# A minibinder interface on a DjlA domain protein

The target is a bacterial co-chaperone DjlA N-terminal domain-containing protein.

Target sequence: MVRVADLLALVSKFILKSTVELPEEKLIYYIATLKEIARMGGVSVKEQNFTNYLESSLGLSRELIQKADQLVNEKSLSMGELVAGIKEPEYRVCILRDAYLMARMDDKVDQSEWLALERLAGALGLSESLARKVINLVDDIIELHHEFEKLSKKSS

Starting binder: NDEDDEFLLEILRNFQSFFFSRFADVVRKILEKNGVDFDLDNFTIEDLEDAIDSLEDSGDDSSQTRILIRALRIMARMLRAVSSDQ

The predicted pose of the binder on its target:
């Protein structure tokens, strides 16, 4: 079982090392998209911890977080509406990467989460080949992290 | 396409930097034990594959060496997948 603290450390290094920083308004939609995926798959404590950690790591103000929550909870925007402003290929890949990482926080991705991820990939305009590459890369990163932790014999 | 693959490669490079910086000491000890010359800070995929082959040829069945071989194979697979045509 992958420990939450180890996975969050991995996520922070991936997310914070993006080569392109999103403007503040696009970050609201980025976070809202991840929250909508979590909502569609059934919100878990681990998924909430993932979004909370991401929001903190990006330095989002409480006002921006509240705006992201409003997009999901009050305005009920569709997946297509949430991702419409994010056109650069690197951010489309990053959203899918992070959504899948979030879903893997519980180790197994259930059917409702897979459906949500498929809808996300479609809304992002990602080919099936590219989406599969992103999924496989995340799976390999998680497996590689597990193998290296065995070498270090670090458990916490 | 090529632009998507370049972005995936950048994600992988960031990941590689993280892992090797964190685990460098234990990895170097295993490589030294087995007489394998591999530069963790600067390598091609061919260098990585050569290191894997050398570790396998060493005949060391210790759990540490087996785990390192598996980890390096995963890393090689990731690098090939990012570079492959689909």
């Amino acid at each position: 079982m992958v420990r939450v603290a180890d996975l969050l450390a991995l996520v922070s290094k991936f997310i914070l090392k993006s080569t392109v920083e999103l403007p503040e308004e696009k970050l609201i939609y980025y976070i809202a998209t991840l929250k909508e995926i979590a909502r569609m798959g059934g919100v878990s404590v681990k998924e909430q911890n993932f979004t909370n950690y991401l929001e903190s790591s990006l330095g989002l103000s409480r006002e921006l977080i509240q705006k992201a929550d409003q997009l999901v909870n009050e305005k009920s925007l569709s997946m297509g509406e949430l991702v419409a402003g994010i056109k650069e290929p690197e951010y489309r890949v990053c959203i899918l990467r992070d959504a899948y990482l979030m879903a893997r926080m519980d180790d197994k991705v259930d059917q409702s989460e897979w459906l949500a991820l498929e809808r996300l990939a479609g809304a992002l305009g990602l080919s099936e080949s590219l989406a599969r590459k992103v999924i496989n890369l995340v799976d390999d990163i998680i497996e590689l992290h597990h193998e290296f932790e065995k070498l270090s014999k670090k458990s916490s | 396409n090529d632009e998507d693959d370049e972005f995936l490669l950048e994600i992988l490079r960031n990941f590689q930097s993280f892992f090797f910086s964190r685990f460098a000491d234990v990895v170097r000890k295993i490589l030294e034990k087995n007489g394998v010359d591999f530069d963790l800070d600067n390598f091609t995929i061919e260098d990585l594959e050569d290191a894997i082959d050398s570790l396998e040829d060493s005949g060391d069945d210790s759990s540490q060496t087996r785990i390192l071989i598996r980890a390096l194979r995963i890393m090689a697979r990731m690098l090939r997948a990012v570079s492959s045509d689909q």

Every structure and binding effect described here is a computational prediction, not a measurement.

## Around the target's L144 and F148

The first design combines I30L, A71W and M78E, and predicted binding is sharply reduced. Originally, binder I30 rests on target L151, A71 on F148, and M78 on D140 and I141. The variant has no reliable pose. Tryptophan may not fit alanine's space, and glutamate could repel D140, but either could be to blame. The starting binder remains the current lead.

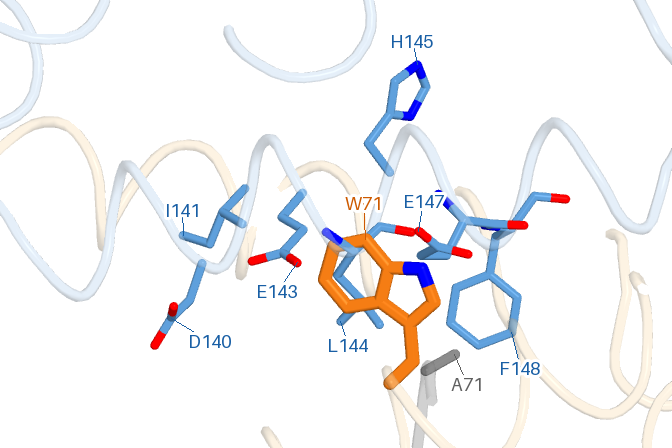
A71W laid onto the earlier pose, with the old side chain gray, the new one orange and target residues, including L144 and F148, blue. These views use one predicted model apiece and draw its polar contacts as dashes; the description keeps to bonds found in a majority of the models.

With F15M and F18Y, the modelled interaction gets stronger. The flexible methionine keeps phenylalanine's contacts with target F14, I141 and L144, while the tyrosine stays against target K13. Both lose target L10, so the contacts offer no obvious reason for the gain. This becomes the current lead.

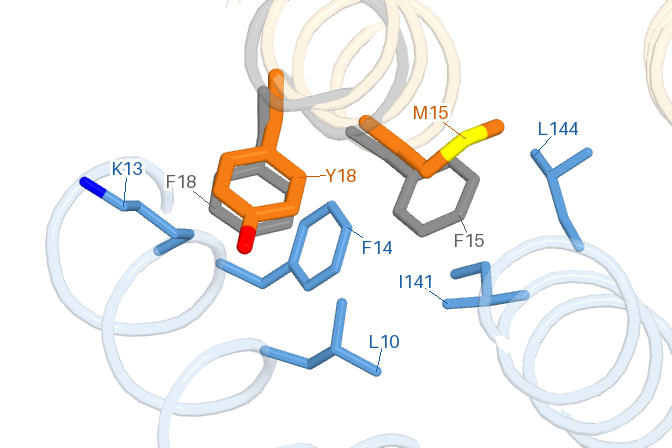
F15M and F18Y with target L10, K13, F14, I141 and L144.

Pairing V26W with Q64L has a strongly negative predicted effect. Binder V26 and Q64 both lie against target L151 in the current lead, and the variant finds no dependable placement. Tryptophan may overcrowd that patch.

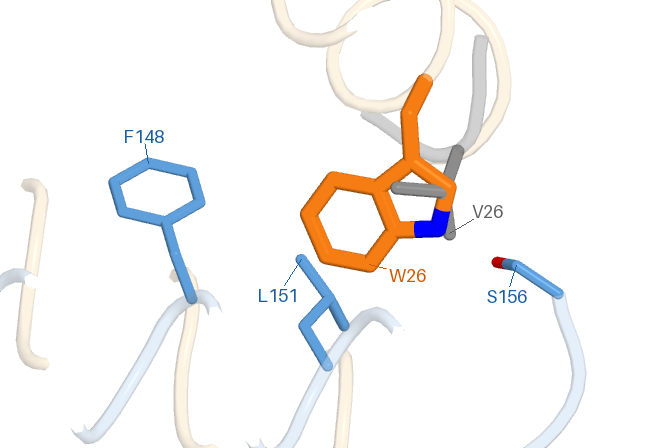
V26W laid onto the earlier pose, near target F148 and L151.

F19I, A71W and I74H make the binder far less likely to bind, by the model. In the current lead, binder F19 spans target L144, H145 and F148, A71 meets F148, and I74 covers D140, E143 and L144. The model cannot place the variant with confidence, perhaps because neighboring hydrophobic contacts are all reshaped at once.

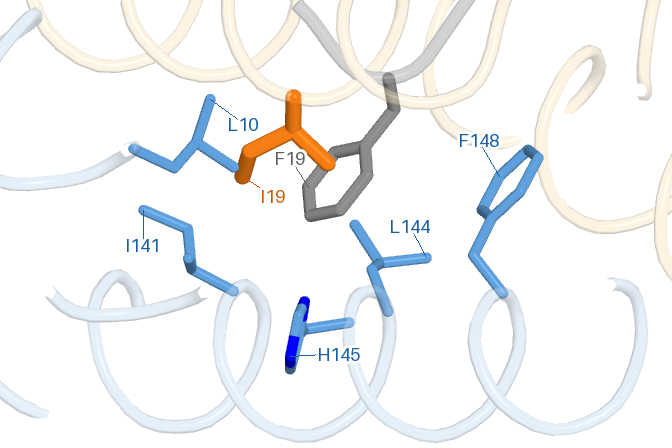
F19I with target L144, H145 and F148.

## Along the binder's first and third helices

The combination of L8F, V26I and L68V is expected to hurt. Binder F8 extends beyond target K133 to L130, V134 and L137, and I26 and V68 both keep target L151. Meanwhile, binder I11 loses L137 and I30 loses L151, so wider reach in one place may cost packing elsewhere.

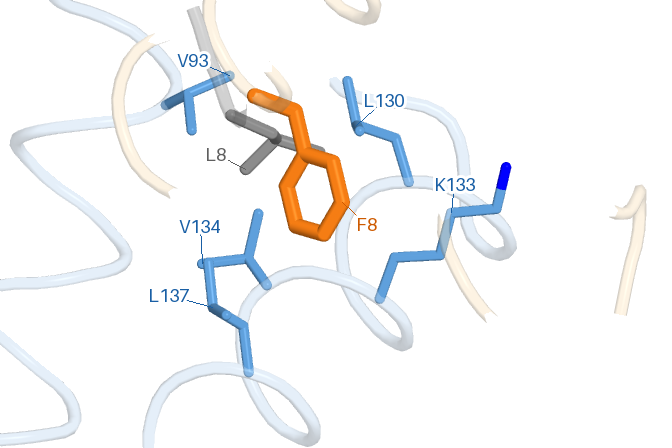
L8F with target L130, K133, V134 and L137.

Predicted binding improves with I11L, S17E and F23Y. Binder position 17, previously without a steady partner, forms a salt bridge with target K17. Binder Y23 preserves the aromatic contact with target F148 and S152. Binder L11 keeps target F14 but gives up R97 and L137, and binder L8 and M78 pick up L137. The new charge pair may contribute, though no design tests it alone. All three swaps enter the current lead.

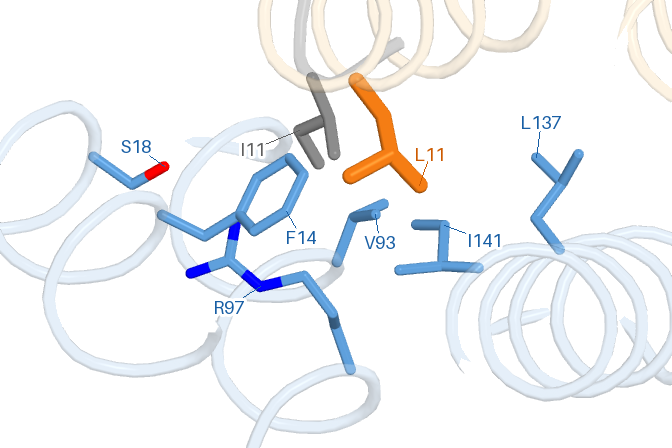
I11L with target F14, R97 and L137.

When E17R, S63A and A71Q go in together, the modelled interaction gets much weaker, and no convincing pose remains. Arginine replaces the acidic partner of target K17 with a like charge, and glutamine puts a larger, polar group where alanine met target F148. Both are plausible liabilities, while binder S63 only grazed target K154.

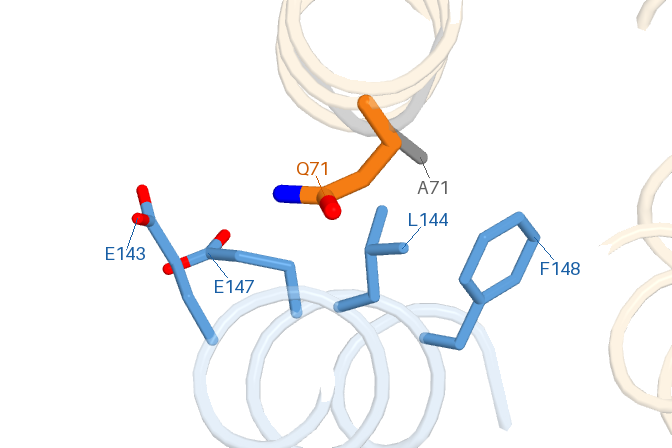
A71Q with target L144, E147 and F148.

Q64E with I67L has a negative predicted effect. Glutamine 64 lay against target L151 and K154, whereas glutamate only brushes L151 and S155. Binder L67 keeps target K150 and L151 but loses E147. Looser packing at this end of helix 3 may be the cost.

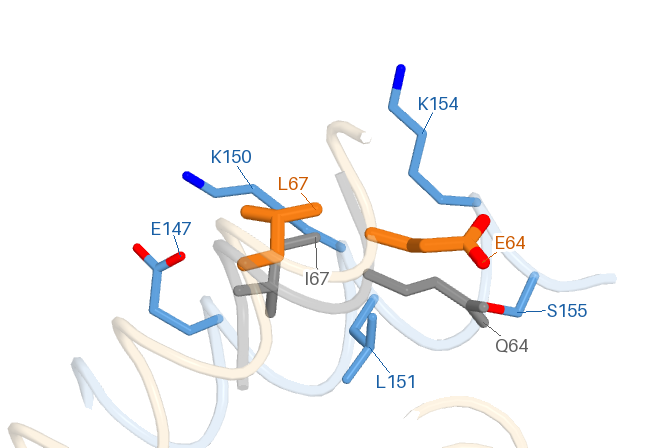
Q64E and I67L with target E147, K150, L151 and K154.

## The acidic patch and the interface edges

A design carrying F19A, R70L and R77K is far less likely to bind, by the model, and its pose shifts. Alanine holds none of F19's contacts with target L10, L144, H145 and F148. Binder L70 touches target E147 but cannot form arginine's salt bridge, and K77 pairs with D140 while losing E143. Removing an aromatic anchor and charge pairs together probably explains the drop.

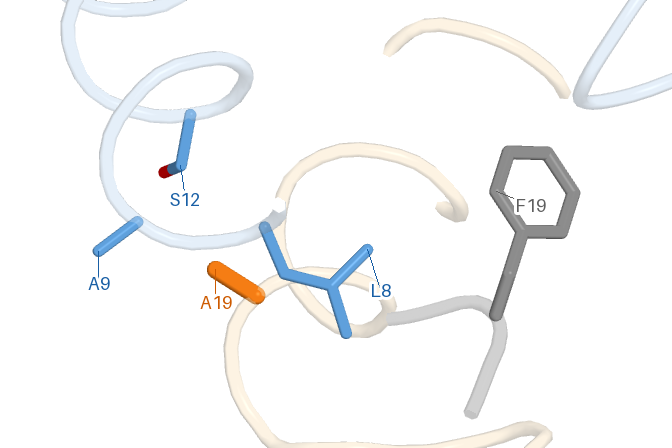
F19A, with the old binder laid onto the new pose, near target L8, A9 and S12.

E3W, D4I and L68W are expected to hurt badly. Binder W3 settles on target P89 and E90, where glutamate merely skimmed P89. Binder I4 keeps target L130, and W68 adds F148 to its L151 contact. These added contacts do not explain the loss, but they show that touching more of the target is not enough.

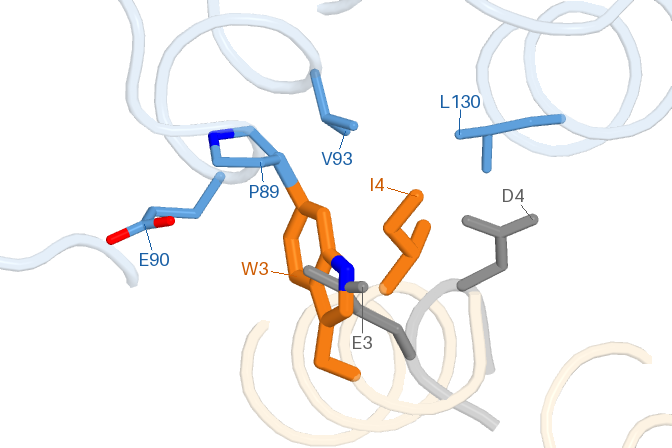
E3W and D4I with target P89, E90 and L130.

L8F returns alongside S63P, and predicted binding is essentially unchanged. The ring adds target V134 to leucine's contacts with L130, K133 and L137, while proline gives up serine's faint touch on target K154. Elsewhere, binder L11 gains target I141 and binder F7 loses E90. Neither swap is carried forward.

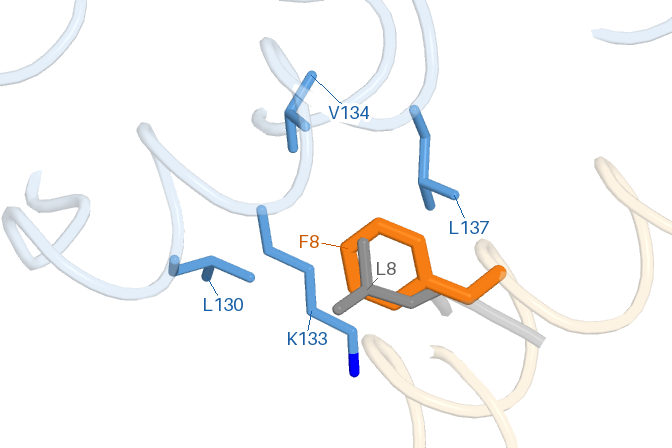
L8F with target L130, K133, V134 and L137.

After L68R and A81M, the modelled interaction is much weaker, with no trustworthy pose. Binder L68 sat against target L151, an uninviting neighbor for a charged arginine. Binder A81 hardly reached target K133, and methionine's part in the loss is unclear.

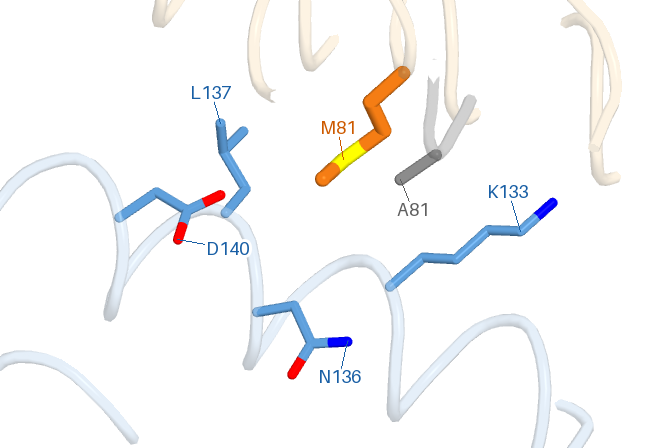
A81M with target K133, L137 and D140.

## The binder's N-terminal end and third helix

The predicted effect of D4S, L12I and Q64E is positive. Serine keeps target L130 while shedding a charge, and binder I12 packs against target L137, which L12 scarcely reached, as binder L8 and M78 release it. Binder E64 again loses K154 and only brushes L151. Since Q64E also appeared in a design with reduced predicted binding, its own effect is uncertain. This design becomes the current lead.

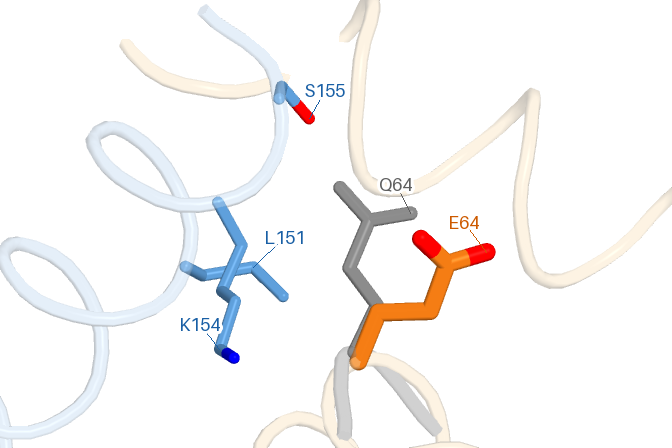
Q64E with target L151, K154 and S155.

S4E, L8F and A71L together reduce predicted binding. Glutamate stays on target L130, F8 again spreads from K133 to L130, V134 and L137, and L71 reaches L144 as well as F148. However, binder I12 loses target L137 and F19 loses L10, suggesting that the larger side chains unsettle existing packing.

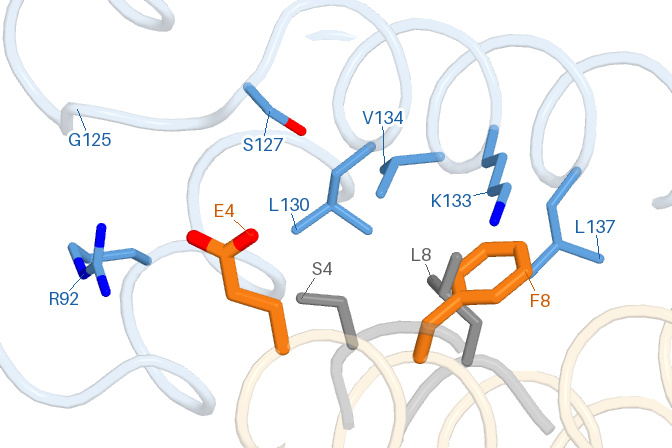
L8F and S4E with target L130, K133, V134 and L137.

With Y23I, V27I and I74R, the modelled interaction gets weaker. Binder I23 retains target F148 and S152 and adds L151, while position 27 remains marginal. Binder R74 keeps isoleucine's contacts and adds salt bridges to target D140 and E147. The contacts leave the decline unexplained, though losing an aromatic ring or placing a charge beside target L144 could matter.

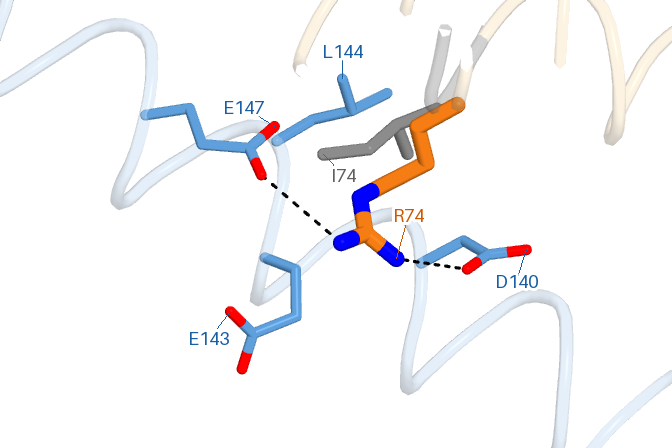
I74R with target D140, E143, L144 and E147.

## The whole interface

The best design carries D4S, I11L, L12I, F15M, S17E, F18Y, F23Y and Q64E. It has a confidently modelled interface and is predicted to bind far better than the starting binder.

Final binder: NDESDEFLLELIRNMQEYFFSRYADVVRKILEKNGVDFDLDNFTIEDLEDAIDSLEDSGDDSSETRILIRALRIMARMLRAVSSDQ

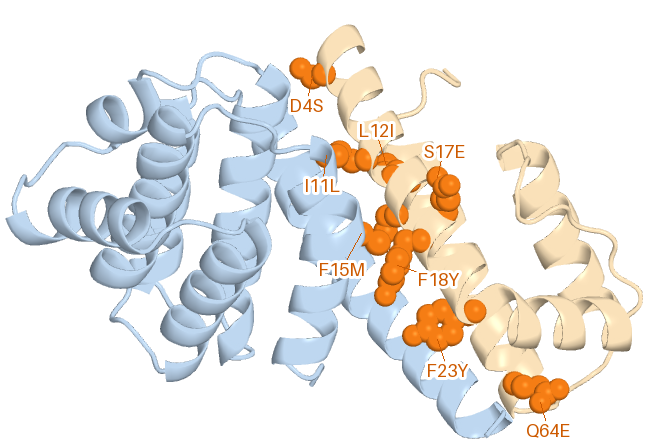
The final complex, with the target pale blue, the binder pale orange and side chains that differ from the start as orange spheres.

The predictions favor a close hydrophobic fit along the target helix running from L137 to L151. On the binder, that means aliphatic residues at 11 and 12 against L137, methionine at 15 against I141, and aromatics at 19 and 23 against F148. Binder V26, I30 and I67 surround target L151, with I74 on L144 and a small alanine at 71 facing F148. Toward the edges, binder F7 rests on target V93 and Y18 on target L10.

Complementary charges border this core: binder R70 pairs with target E147, R77 with D140 and E143, and D5 with K133. The salt bridge from binder E17 to target K17 is absent from the final model, so it looks less central.

Because the swaps came in groups, rules for single positions remain inferences. The predictions argue against enlarging binder A71 or V26, shrinking F19, or replacing L68 or I74 with bulkier or charged residues. Phenylalanine at binder position 8 reaches more of the target, but never appears in a design with improved predicted binding.